A binder for this site on the bacterial immunity protein Imm1 faces a mixed chemical problem: acidic and basic side chains, exposed backbone and nonpolar groups lie close together across strands, loops and helices. The starting binder was a nanobody, numbered here sequentially along its chain. Nothing was measured; all structures were computed, and all statements about binding were inferred from them.

Target sequence: MSQPWVILTRRYGGDTRSPSVAQLAEAVAELYHEILPGMTENDYAEHGAASLCHGFDDGPMYVLEVDRLREVTWEEWGDQDYEQELAPPRRMREVTEDQALRLWSWLAEGQIDRVRSLPWE

Starting nanobody: QVQLQESGGGLVQAGGSLRLSCAASGSTSSISTMGWYRQAPGKEREFVATISSAGFTYYADSVKGRFTISRDNAKNTVYLQMNSLKPEDTAVYYCAVRLLRNGRLPPNPSYWGQGTQVTVSS

Each round modified the best design so far, termed the reference. Substitutions always refer to the binder.

Round 1 changed S to Y at position 32, in CDR1, and the predicted effect on binding was strongly favorable. The serine had only grazed target E46. The tyrosine packed against target H47 and hydrogen-bonded to both H47 and the E46 backbone, suggesting that a longer side chain with a polar tip could bridge the gap. This variant became the reference.

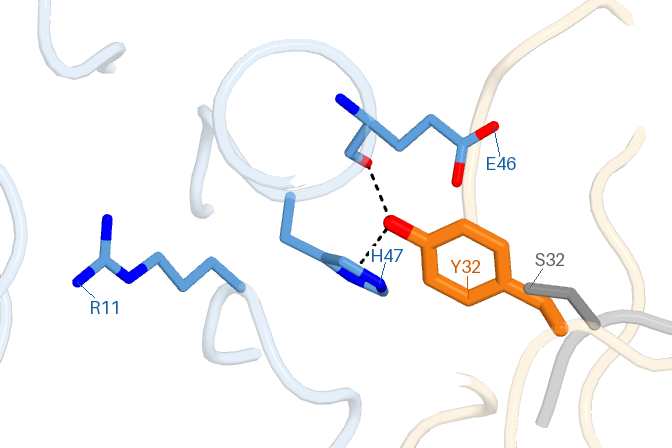
S to Y at position 32 beside target R11, E46 and H47, with the old side chain gray, the new one orange and target residues blue. Throughout, dashed lines are the polar contacts of just the one model drawn; some don't hold up in repeat predictions, and the text doesn't count them.

Round 2 combined T to A at position 33 (CDR1) with S to R at position 52 (CDR2), and the variant likely ranked far below the reference as a binder. T33 had lightly touched target Y12 and G13, while S52 lay against target H47. No reliable pose emerged. Arginine may have been too bulky there, but the two effects could not be separated.

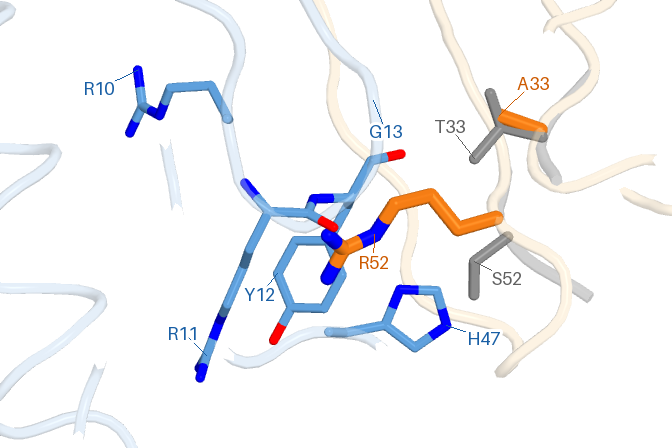
Substitutions at positions 33 and 52, laid onto the earlier pose near target Y12, G13 and H47.

Round 3 changed R to G at position 104 and P to D at position 107, both in CDR3, and the complex was predicted to form much less readily. R104 had formed a salt bridge with target E75 and packed on W77 and Y82. P107 had rested on a nonpolar patch of target W5, I7, C53 and M61. The variant could not be placed confidently; lost charge pairing and a carboxylate facing that patch were both plausible causes.

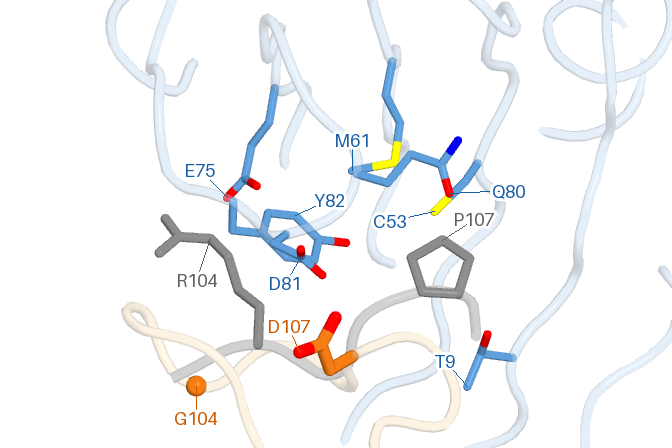
Substitutions at positions 104 and 107, laid onto the earlier pose near target C53, M61, E75 and Y82.

Round 4 paired T to Y at position 33 with R to K at position 98 (CDR3), and the reference was expected to remain the better binder. Y33 added hydrogen bonds to target H47 and the R11 backbone, but binder Y32 lost its own bond to H47. Lysine kept the salt bridge to target D15 while losing arginine's packing and its hydrogen bond to the target G13 backbone. Either change could have outweighed the new contacts.

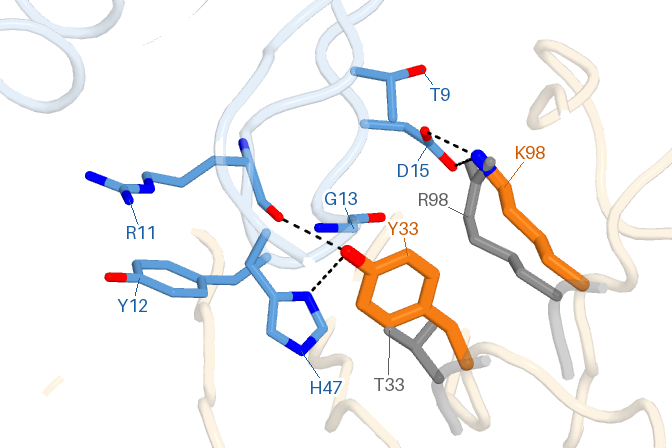
Substitutions at positions 33 and 98 near target R11, G13, D15 and H47.

Round 5 changed R to G at position 104 alone, and binding would probably have been severely compromised. Glycine left no side chain to meet target E75, W77 or Y82, and no dependable pose was found. This substitution was thus sufficient for a large loss, leaving the contribution of the aspartate in round 3 unknown.

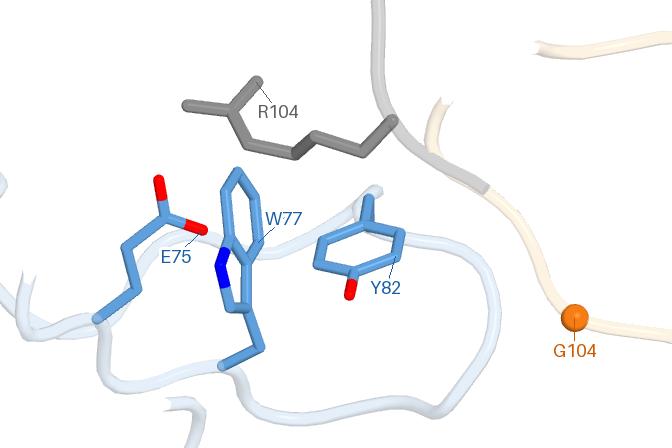
R to G at position 104, laid onto the earlier pose near target E75, W77 and Y82.

Round 6 changed Y to L at position 32, with a detrimental effect on predicted binding. Leucine packed against target E46 and H47 but could make neither of tyrosine's hydrogen bonds. Nonpolar contact alone appeared insufficient at this polar spot.

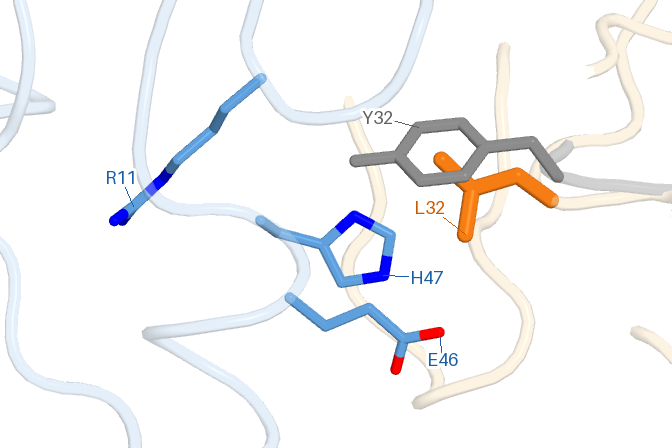
Y to L at position 32 near target R11, E46 and H47.

Round 7 changed R to D at position 104, and the variant likely ranked well beneath the reference as a binder. Its pose was unresolved. Aspartate would have presented a like charge to target E75, with little length to cover W77 and Y82. Since glycine also fared badly, loss of the arginine could explain the result without invoking repulsion.

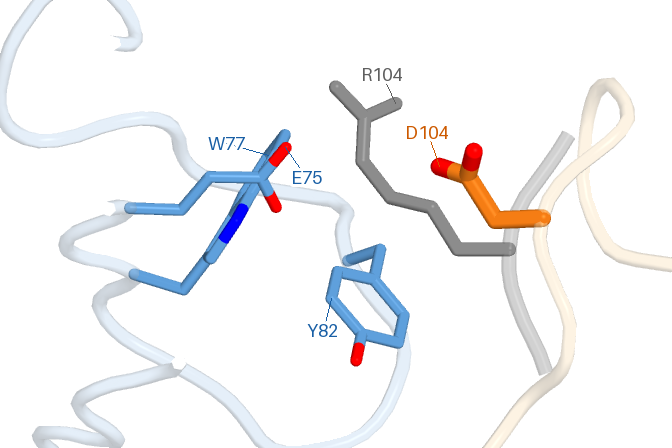
R to D at position 104, laid onto the earlier pose near target E75, W77 and Y82.

Round 8 combined S to T at position 52 with R to K at position 98, and the complex was expected to form less readily. Threonine retained contact with target H47 and added Y12. Lysine again kept only the salt bridge to target D15. The recurrence suggested that arginine's branched guanidinium group, able to engage the G13 backbone as well, mattered, although lysine was not tested alone.

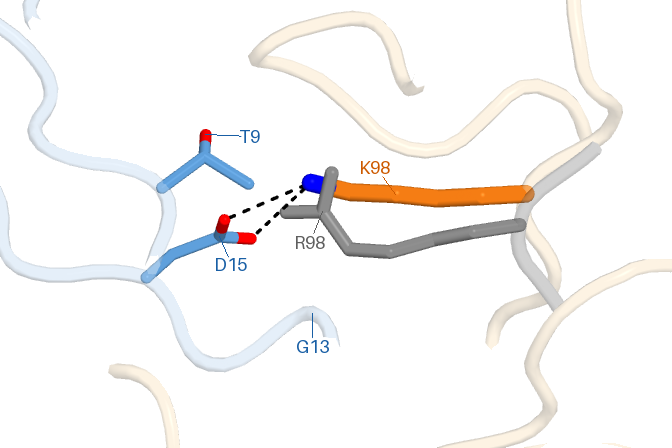
R to K at position 98 near target T9, G13 and D15.

Round 9 changed Y to V at position 32 and P to G at position 107, and the reference was predicted to be by far the better binder. Valine touched only target E46. Glycine made backbone hydrogen bonds to target T9 and Y82 but vacated the nonpolar patch, while binder R104 lost its aromatic packing. Removing proline may also have loosened CDR3.

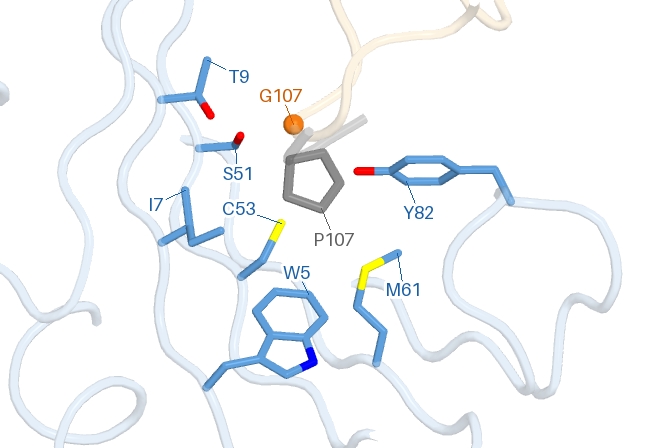
P to G at position 107 near target W5, I7, T9, C53, M61 and Y82.

Round 10 introduced A to R at position 54 (CDR2) and L to R at position 100 (CDR3), and binding would probably have been improved. Alanine had scarcely reached target D43, whereas R54 formed a salt bridge with it and a hydrogen bond to the target G38 backbone. Position 100, previously without a stable contact, bonded to the target E46 backbone. Long cationic donors seemed to suit this acidic stretch, though neither could be credited individually. Both were carried forward.

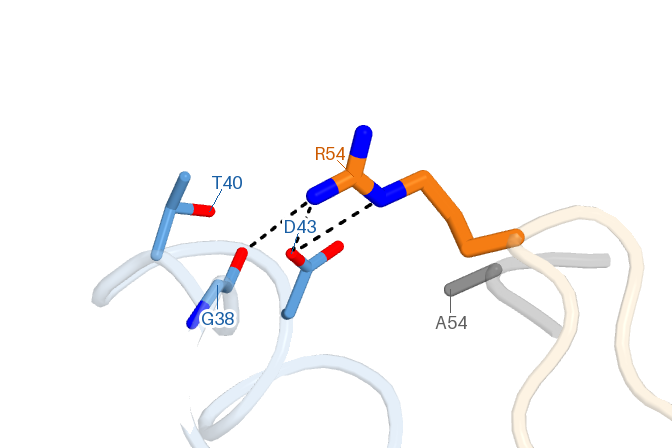
A to R at position 54 near target G38, T40 and D43.

Round 11 changed Y to D at position 58 (CDR2) and L to E at position 99 (CDR3), and the predicted effect on binding was favorable. Tyrosine had packed on and hydrogen-bonded to target R10; aspartate formed a salt bridge with it and also touched target G14. Position 99 had no persistent target contact before or after. The new charge pair was the more evident explanation, but an indirect effect of E99 remained possible. The pair entered the reference.

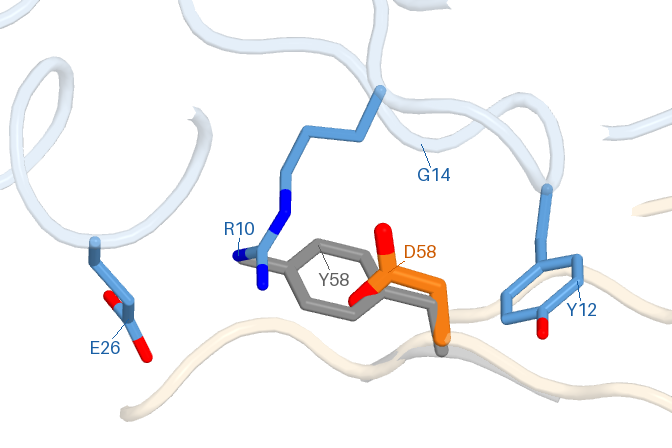
Y to D at position 58 near target R10, Y12, G14 and E26.

Round 12 changed N to L at position 102 and L to I at position 105, both in CDR3, and the variant likely ranked below the reference as a binder. Leucine could not reproduce the hydrogen bond from N102 to the target Y82 backbone and only brushed that residue. I105 preserved its own backbone bond to Y82. The missing amide was therefore the likelier cause.

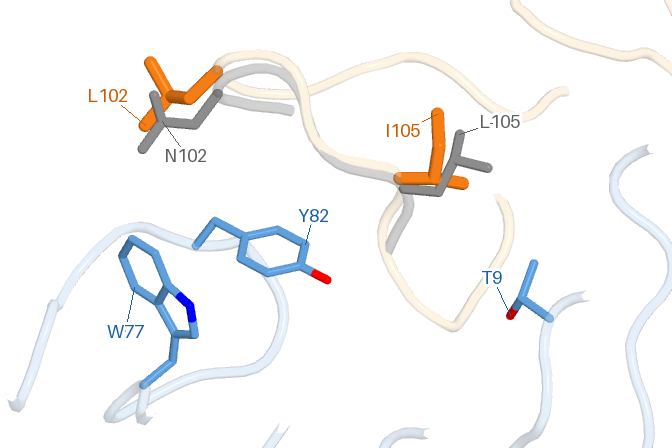
Substitutions at positions 102 and 105 near target T9, W77 and Y82.

Round 13 combined Y to N at position 32 with P to L at position 106 (CDR3), and the complex was predicted to form far less readily. Y32 had by then engaged target H47 and the backbones of both R11 and E46; asparagine bonded only to E46. L106 kept proline's contact with target Y82 and added D81. Shorter reach at position 32 and a more flexible CDR3 could each have contributed.

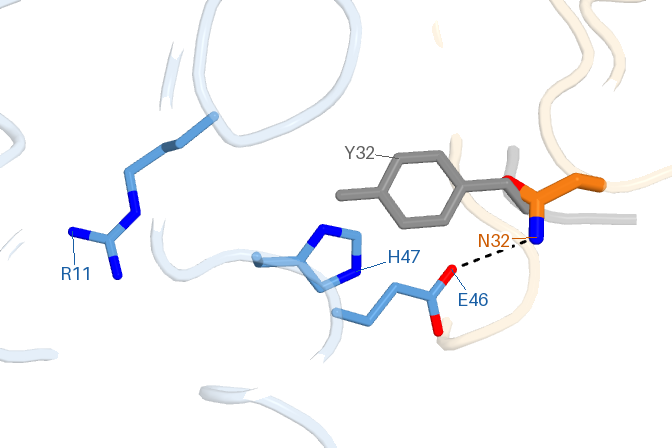
Y to N at position 32 near target R11, E46 and H47.

Round 14 paired Y to F at position 32 with R to K at position 98, and the reference was expected to stay the stronger binder. Phenylalanine still packed on target H47 but, lacking the hydroxyl, made no hydrogen bonds. Lysine once more held target D15 and released G13. Ring and charge apparently did not suffice without the accompanying hydrogen bonds, although the two losses were confounded.

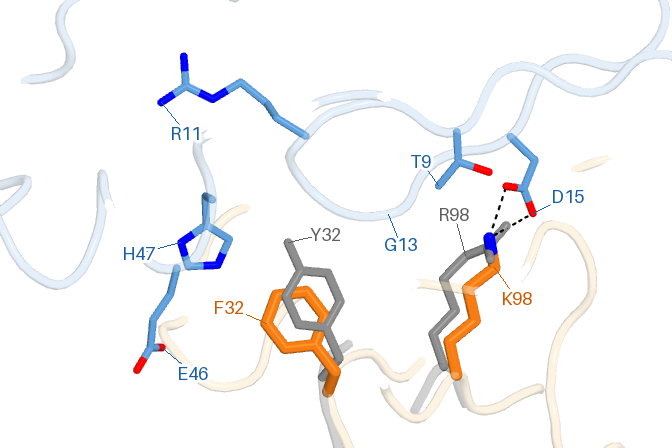
Substitutions at positions 32 and 98 near target R11, G13, D15, E46 and H47.

Round 15 changed P to Y at position 106 and P to R at position 107, and binding would probably have been greatly compromised. Tyrosine maintained contact with target Y82. Arginine lay on target W5, C53 and M61 and bonded to the Q80 backbone, but lost I7. Placing a charge on a nonpolar surface and removing both prolines may have cost more than the new bonding returned.

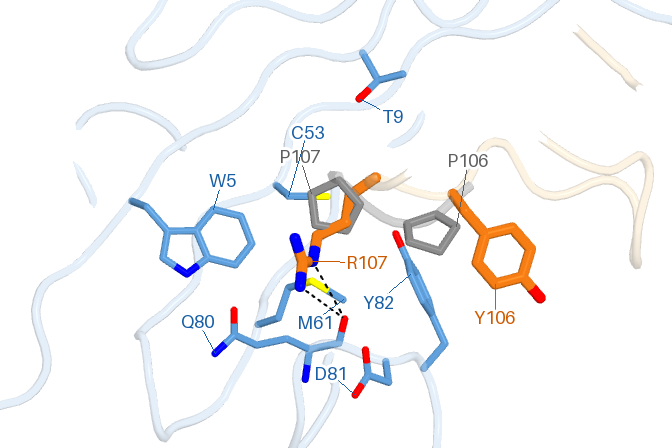
Substitutions at positions 106 and 107 near target W5, C53, M61, Q80 and Y82.

Round 16 changed R to Y at position 101 (CDR3) and P to I at position 107, and the effect on modelled binding was detrimental. R101 had only skimmed target D81 and Y82, whereas tyrosine packed on D81 and hydrogen-bonded to target E83. Isoleucine retained target W5, I7 and C53 but lost M61 and Q80, and binder Y32 and R100 lost their bonds to the target E46 backbone. Proline's shape may have mattered beyond its hydrophobicity.

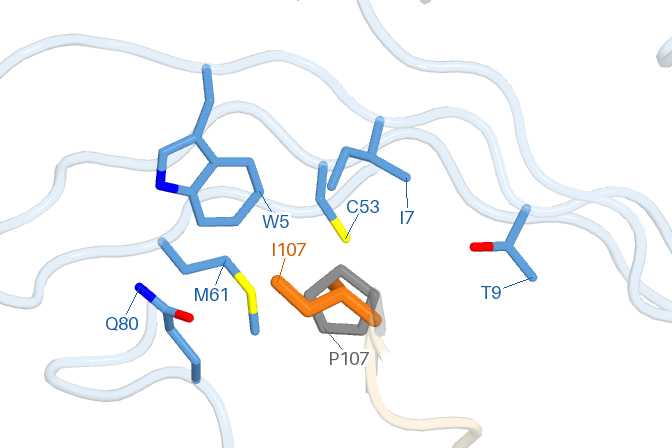
P to I at position 107 near target W5, I7, C53, M61 and Q80.

Round 17 combined D to Y at position 58 with R to N at position 98, and the variant likely ranked far below the reference as a binder. Tyrosine exchanged the salt bridge to target R10 for a hydrogen bond. Asparagine, short and neutral, kept no lasting contact with target G13 or D15. Earlier references had tolerated Y58, so position 98 probably accounted for much of the loss.

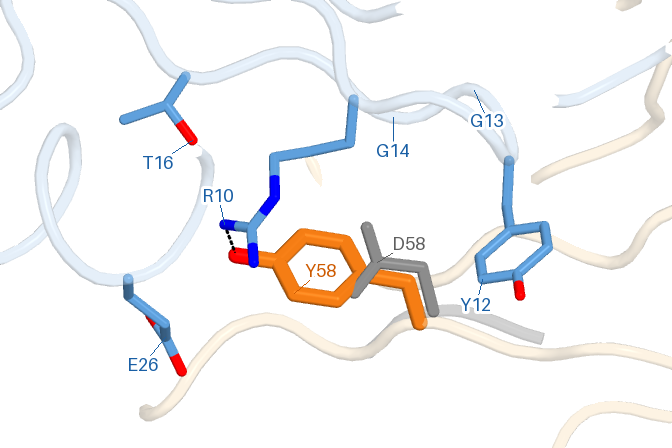
D to Y at position 58 near target R10, Y12 and G14.

Round 18 changed P to R at position 107 alone, and the complex was expected to form much less readily. Arginine gained a salt bridge with target D57 and hydrogen bonds to Q80, but left C53 and M61. These polar gains apparently could not replace proline's nonpolar fit and backbone constraint.

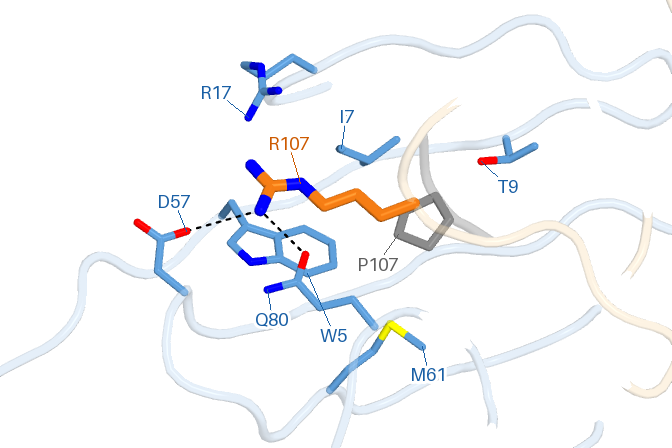
P to R at position 107 near target W5, I7, D57, M61 and Q80.

The best design was that of round 11, carrying Y32, R54, D58, E99 and R100. It had a confidently modelled interface and was predicted to bind far better than the starting nanobody.

Final sequence: QVQLQESGGGLVQAGGSLRLSCAASGSTSSIYTMGWYRQAPGKEREFVATISSRGFTDYADSVKGRFTISRDNAKNTVYLQMNSLKPEDTAVYYCAVRERRNGRLPPNPSYWGQGTQVTVSS

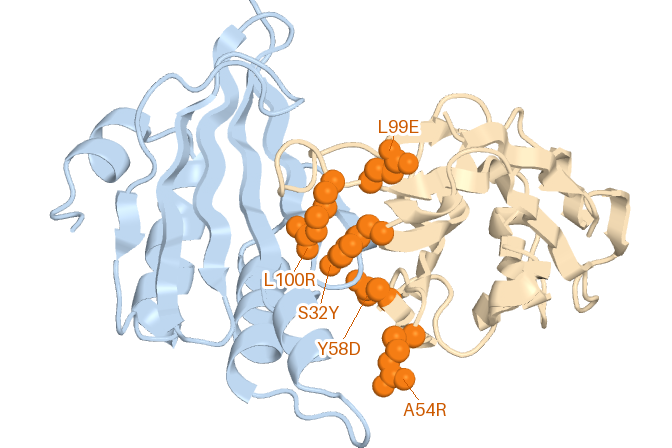
The final complex, with the target pale blue, the binder pale orange and side chains differing from the start as orange spheres.

Overall, the predictions favored three binder residues most clearly, each supported by single substitutions: Y32, offering a ring and hydroxyl to target H47 and nearby backbone; R104, spanning target E75, W77 and Y82; and P107, seated on target W5, I7, C53 and M61. Paired substitutions supported R98 against target G13 and D15, hydrogen-bond donors at positions 54, 100 and 102, and complementary charges facing target D43 and R10. Binder Y37 and F47 near target D15, and F56 on target Y12, L36 and M39, also carried contacts but were never varied. The predictions disfavored removing the hydroxyl at position 32, replacing either arginine at 98 or 104, and introducing charge at 107, even where the replacement made new contacts.